# A two-helix minibinder against a metal-sulfur cluster assembly factor

The target is a metal-sulfur cluster assembly factor from Chloroflexota, possibly a single domain of the full protein. Its site is built mostly from loops, with a few helical residues.

Target sequence: MAFAHWGDKMIMKEEQEMATVTEQTIREALRKVIDPEVGMDVVTMGMIRQVEIDDEGKVEVKMVLTAPFCPLASYLMEQVRQATAQVPGVQEARVTRLDEPWDPRWMERPPGRM

Starting binder, 70 residues: SAARRLARFMRGYVRYLQAYHREINRLERDGSRGARRRIRELERLHRRIKREAQREIARLKADWVAAANQ

On the target, the site spans Pro36 to Met45, a loop from Thr66 to Pro71, and a stretch from Trp102 to Arg113. The binder's first helix reaches all three regions, while its second meets the first and last of them.

All structures and binding outcomes here are computational predictions, and none comes from an assay. Each trial makes one swap in the best design so far, called the reference.

## The middle of the first helix

Trial 1. If the binder takes on Met10Gln, its engagement with the target will likely be greatly impaired. Met10 rests against the target's Val38, Met45, Trp102 and Met107. The variant has no reliably predicted pose, so its contacts are unknown, but a polar amide is probably a poor partner for this hydrophobic cluster.

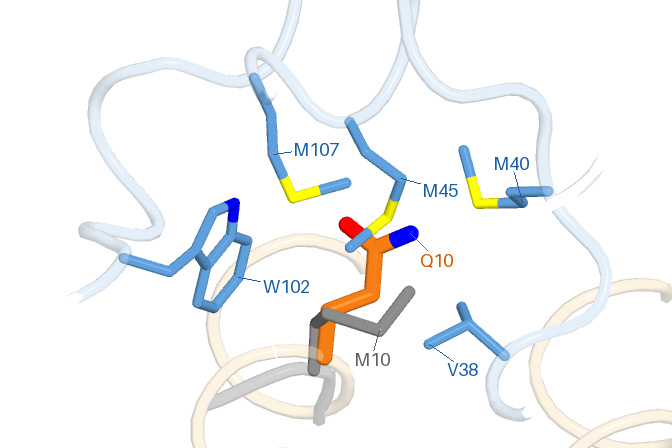
Met10Gln overlaid on the reference pose, with the old side chain gray, the new one orange, and target Val38, Met40, Met45, Trp102 and Met107 blue. Throughout, dashed lines are the polar contacts of just the one model drawn; the discussion ignores those that don't recur across predictions.

Trial 2. In the predictions, Val14Pro appears to compromise binding severely. Valine touches the target's Thr66 and Trp102, whereas the proline variant cannot be placed with confidence. Proline lacks the backbone hydrogen that helical bonding requires, so it may distort the helix.

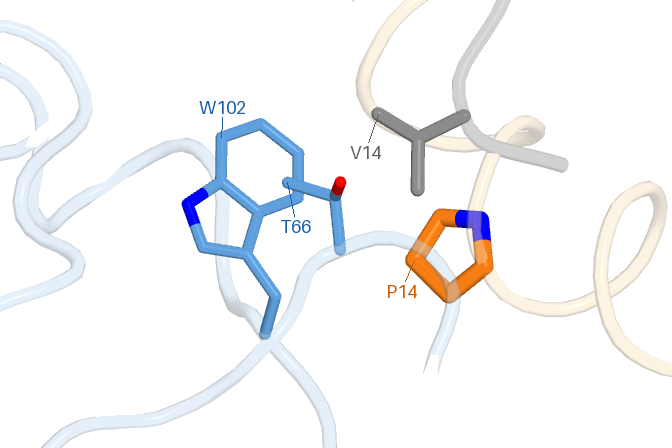
Val14Pro overlaid on the reference pose, beside target Thr66 and Trp102.

Trial 3. Leu17Lys is predicted to weaken binding greatly. Lysine keeps leucine's contact with target Glu37 and adds a hydrogen bond to Thr66. However, binder Lys50 loses its bond to the target's Pro36 backbone, and binder Trp64 leaves target Thr44. Partly burying a charge may cost more than the new bond returns.

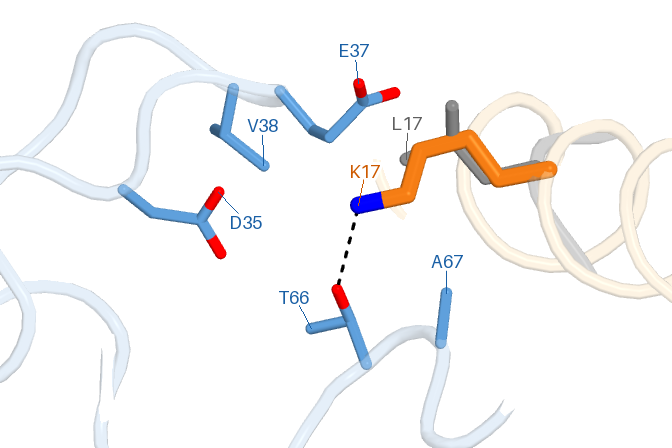
Leu17Lys among target Asp35, Glu37, Val38, Thr66 and Ala67.

## The two ends of the interface

Trial 4. Ala3Val is computed to be an affinity-enhancing change. Near the start of the first helix, alanine touches target Pro110, while valine meets Glu108. Binder Arg4 gains a salt bridge to that glutamate, Ala7 reaches target Pro104, and His21 bonds to target Glu37, although Trp64 leaves target Arg109 and Pro110. The benefit may come from this wider resettling. The variant becomes the reference.

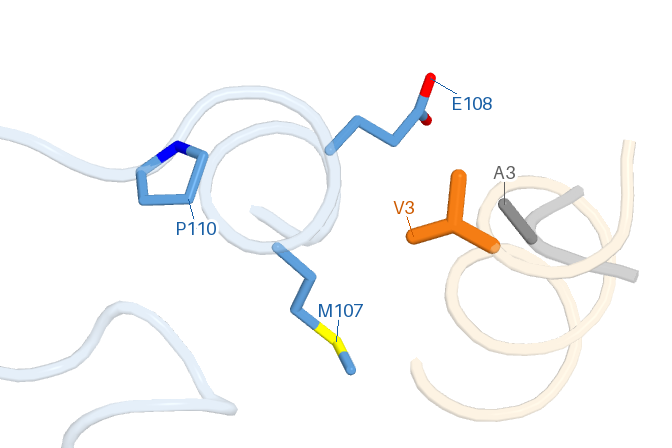
Ala3Val beside target Met107, Glu108 and Pro110.

Trial 5. With Lys50Tyr, engagement will likely be much impaired. On the second helix, tyrosine retains both the hydrogen bond to the target's Pro36 backbone and the contact with Glu37. The losses lie elsewhere: binder Val3, Ala7 and Met10 part from target Glu108, Pro104 and Trp102, respectively. The ring may shift the binder, and it removes a positive charge near an acidic residue.

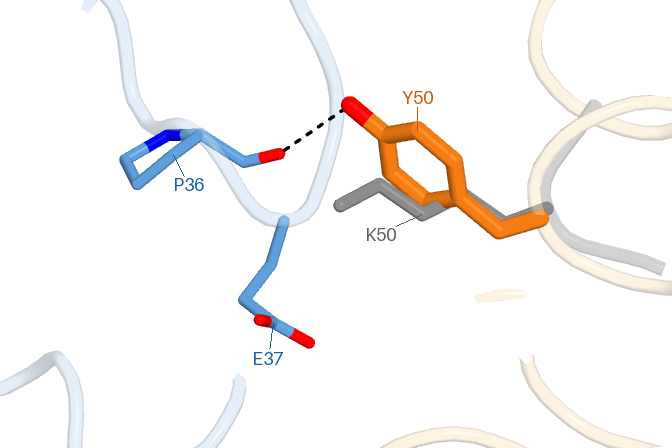
Lys50Tyr beside target Pro36 and Glu37.

Trial 6. As modelled, Asn25Ile appears to compromise binding. Late in the first helix, asparagine hydrogen-bonds to the backbone of target Phe69. Isoleucine can only lean against that residue, apparently a poor trade, though distant changes, including loss of binder Arg4's salt bridge, may contribute.

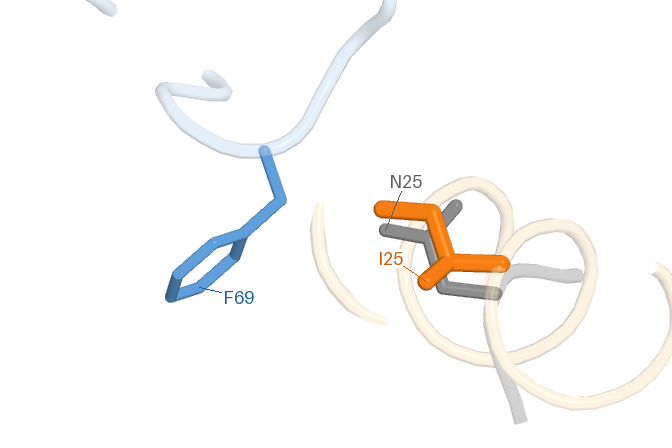
Asn25Ile beside target Phe69.

## The early turns of the first helix

Trial 7. Leu6Phe is expected to weaken binding sharply. Leucine touches target Met40 and Met107, but phenylalanine keeps only Met40. The binder's Val3 and Arg4 also lose target Glu108, and its Ala7 loses target Pro104. A rigid ring may fit poorly here despite being hydrophobic.

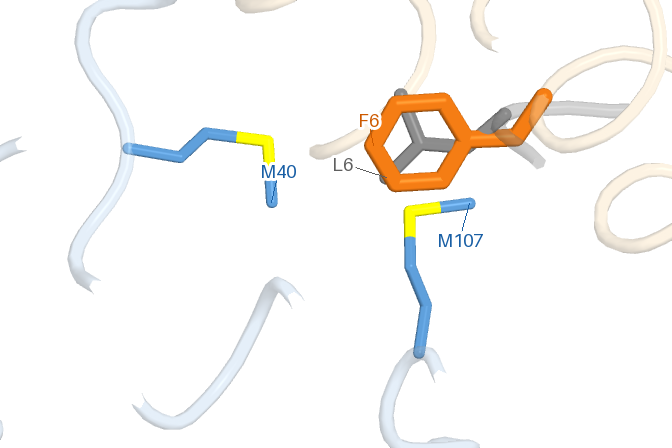
Leu6Phe with target Met40 and Met107.

Trial 8. For the modelled complex, Arg4Val is an affinity-reducing change. Arginine lies against target Glu108 and forms a salt bridge with it, while valine makes no lasting contact with the target. Losing both reach and charge plausibly explains the decline.

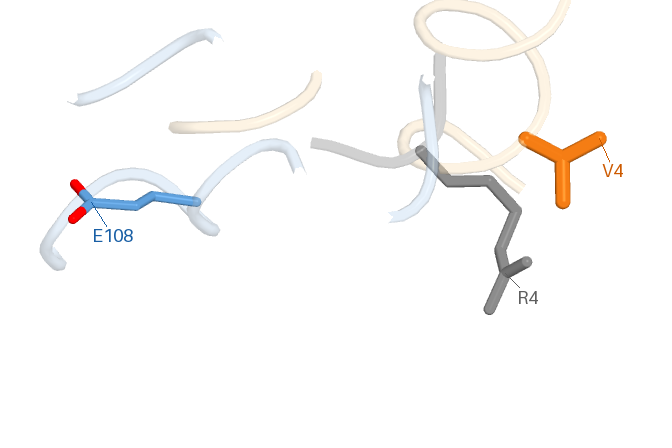
Arg4Val near target Glu108.

Trial 9. If the binder takes on Met10Val, engagement will likely suffer greatly. Valine still touches target Met45, Trp102 and Met107 but misses Val38, and the binder's Val3 and Arg4 again release target Glu108. Together with the glutamine result, this suggests that position 10 needs length as well as nonpolar character.

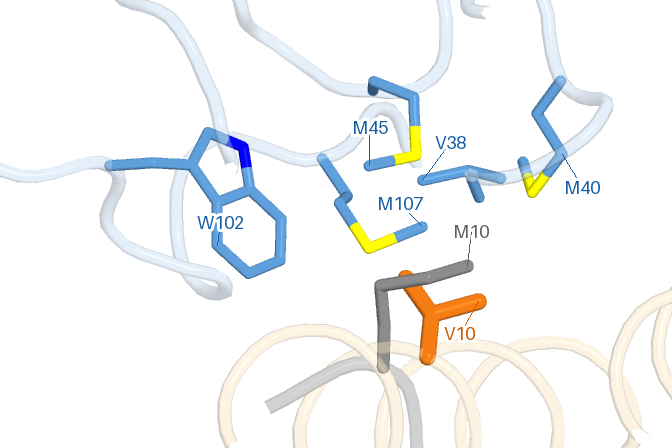
Met10Val among target Val38, Met40, Met45, Trp102 and Met107.

## The far end of the second helix

Trial 10. In the predictions, Lys61Tyr appears to boost binding. Lysine only grazes target Met40 and Asp41. Tyrosine settles against Met40, Thr44 and Pro110 and hydrogen-bonds to the target's Glu108 backbone, probably filling an underused space. Nearby, binder Gln54 gains target Gly39 and Ile57 gains target Val38, while His46 bonds to target Glu37. Some first-helix contacts disappear, including Arg4's salt bridge. The reference now carries Val3 and Tyr61.

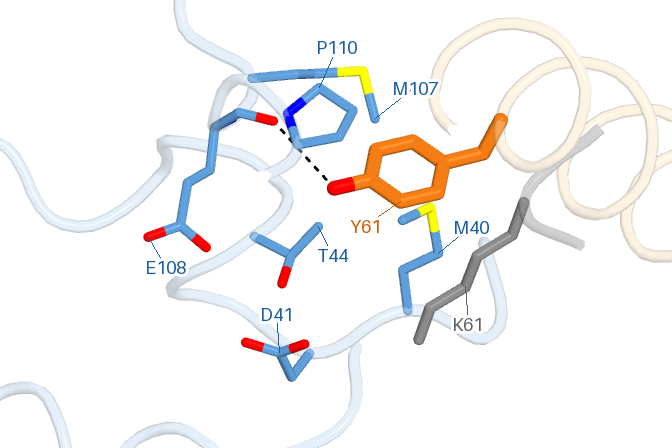
Lys61Tyr with target Met40, Asp41, Thr44, Met107, Glu108 and Pro110.

## Around the target's Glu37 and Phe69 loops

Trial 11. His21Tyr leaves predicted binding about unchanged. On the first helix, histidine hydrogen-bonds to target Glu37 and touches Phe69 and Cys70. Tyrosine does the same and adds packing against Glu37 and Pro71, without evident benefit. The reference keeps histidine.

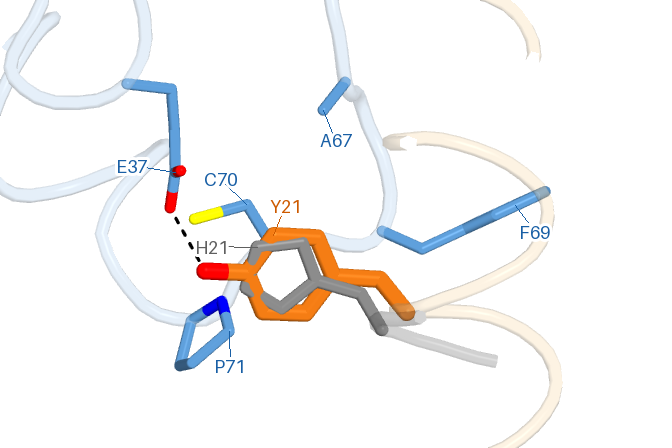
His21Tyr with target Glu37, Phe69, Cys70 and Pro71.

Trial 12. His21Trp is computed to be a roughly affinity-neutral change. Tryptophan also preserves histidine's interactions and spreads onto target Glu37 and Pro71. A larger ring seems to be tolerated without being rewarded.

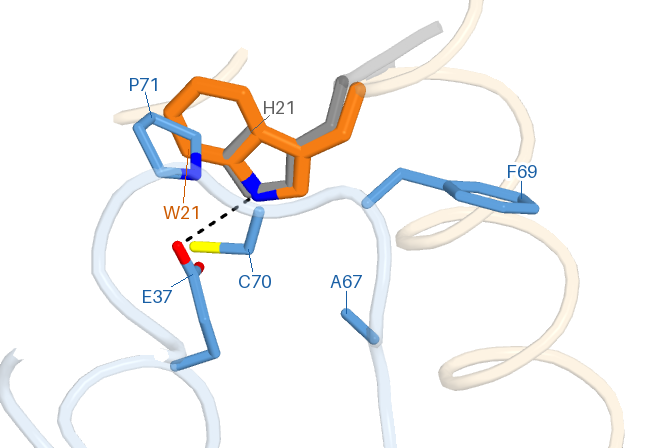
His21Trp with target Glu37, Phe69, Cys70 and Pro71.

Trial 13. With Arg22Ile, engagement will likely be impaired. Both side chains touch target Phe69, but the binder's neighboring Gln18 and Asn25 lose their hydrogen bonds to the target backbone at Thr66 and Phe69. The shorter, branched isoleucine may alter how the helix meets this loop.

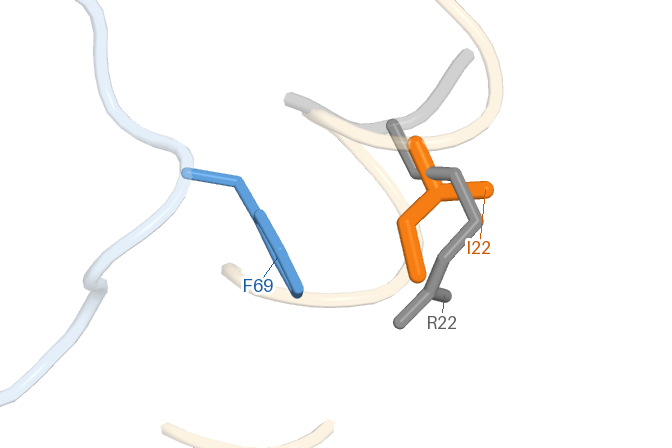
Arg22Ile beside target Phe69.

Trial 14. As modelled, Gln54Trp appears to compromise binding. From the second helix, glutamine hydrogen-bonds to the backbone of target Pro36 and Glu37 and touches Val38 and Gly39. Tryptophan keeps most of this and packs against Glu37, but drops the Pro36 bond, while binder Ile57 loses target Val38. A slim amide probably matches this backbone better.

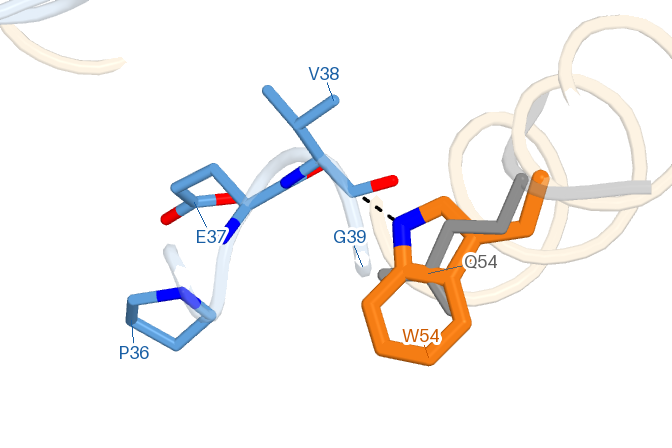
Gln54Trp against target Pro36, Glu37, Val38 and Gly39.

Trial 15. His21Ala is expected to leave binding about the same. Alanine gives up the hydrogen bond to target Glu37 yet still touches Phe69 and Cys70. Since small and large residues fare alike, neither the ring nor its bond seems essential. Histidine stays.

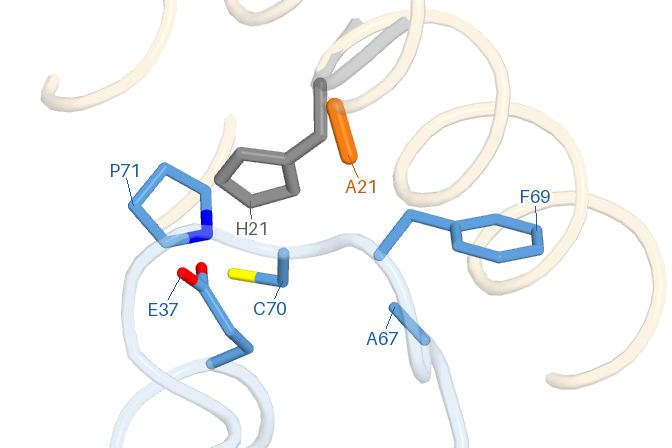
His21Ala with target Glu37, Phe69, Cys70 and Pro71.

Trial 16. Lys50Tyr, now made alongside Tyr61, is predicted to be a strongly affinity-reducing change. Tyrosine keeps lysine's contact with target Glu37 and adds Val38. Meanwhile, binder Met10 loses target Val38, and binder His46 and Gln54 lose their bonds to target Glu37 and Pro36. In both backgrounds, this swap seems to unsettle contacts beyond its own.

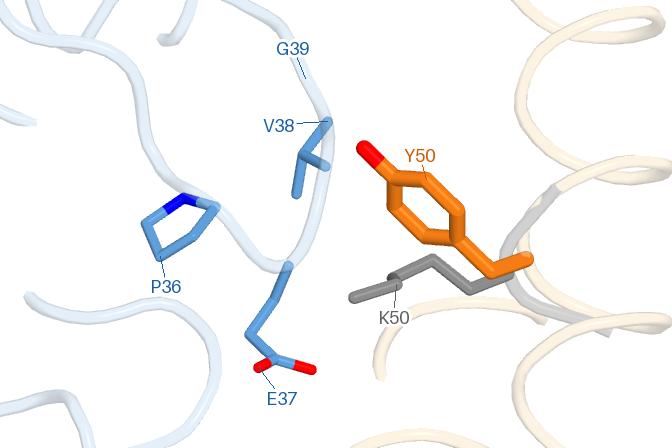
Lys50Tyr with target Pro36, Glu37, Val38 and Gly39.

## Beside the target's Pro104

Trial 17. If the binder takes on Ala7Glu, its engagement will likely be enhanced. Early in the first helix, alanine touches only target Pro104, whereas glutamate also reaches Arg105. No salt bridge is predicted, but the negative charge may ease repulsion between that arginine and the binder's nearby Arg11. The swap is kept.

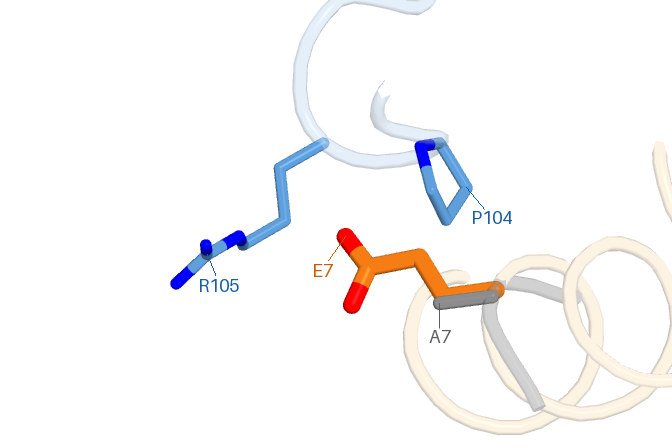
Ala7Glu beside target Pro104 and Arg105.

## The whole interface

The best design combines Ala3Val, Lys61Tyr and Ala7Glu. It is predicted to bind far better than the starting design, with a confidently modelled interface.

Final sequence: SAVRRLERFMRGYVRYLQAYHREINRLERDGSRGARRRIRELERLHRRIKREAQREIARLYADWVAAANQ

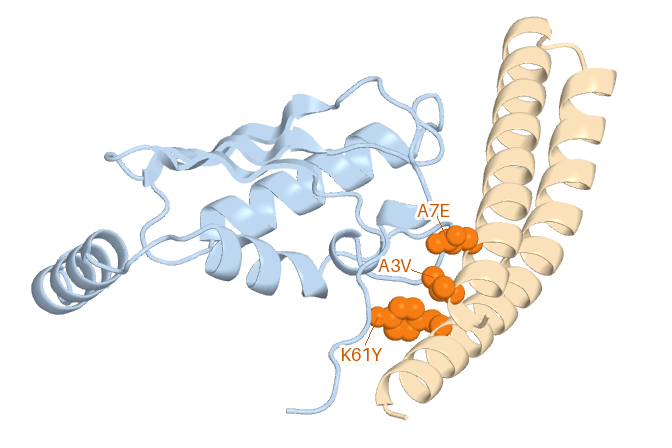
The final complex, with the target pale blue, the binder pale orange, and side chains that differ from the start as orange spheres.

The predictions favor a well-fitted nonpolar face on the binder's first helix: long, flexible Met10 against target Val38, Met45 and Trp102, supported by Leu6, Val14 and Leu17. Around it, they favor amides that bond to the target's loop backbones, namely Asn25, Gln54 and probably the untested Gln18. Lys50 is preferred beside target Glu37, and Arg22 beside target Phe69.

Toward the edge, they favor valine at binder position 3, an acidic side chain at 7 near target Arg105, and tyrosine at 61, which in the final model rests on target Met40 and Thr44. Arginine beats valine at position 4, although its salt bridge is absent from the final model. Position 21 accepts small or aromatic residues.

The predictions disfavor proline at 14, a charged lysine at 17, a polar or shortened side chain at 10, isoleucine at 22 or 25, and bulky rings at 6, 50 or 54.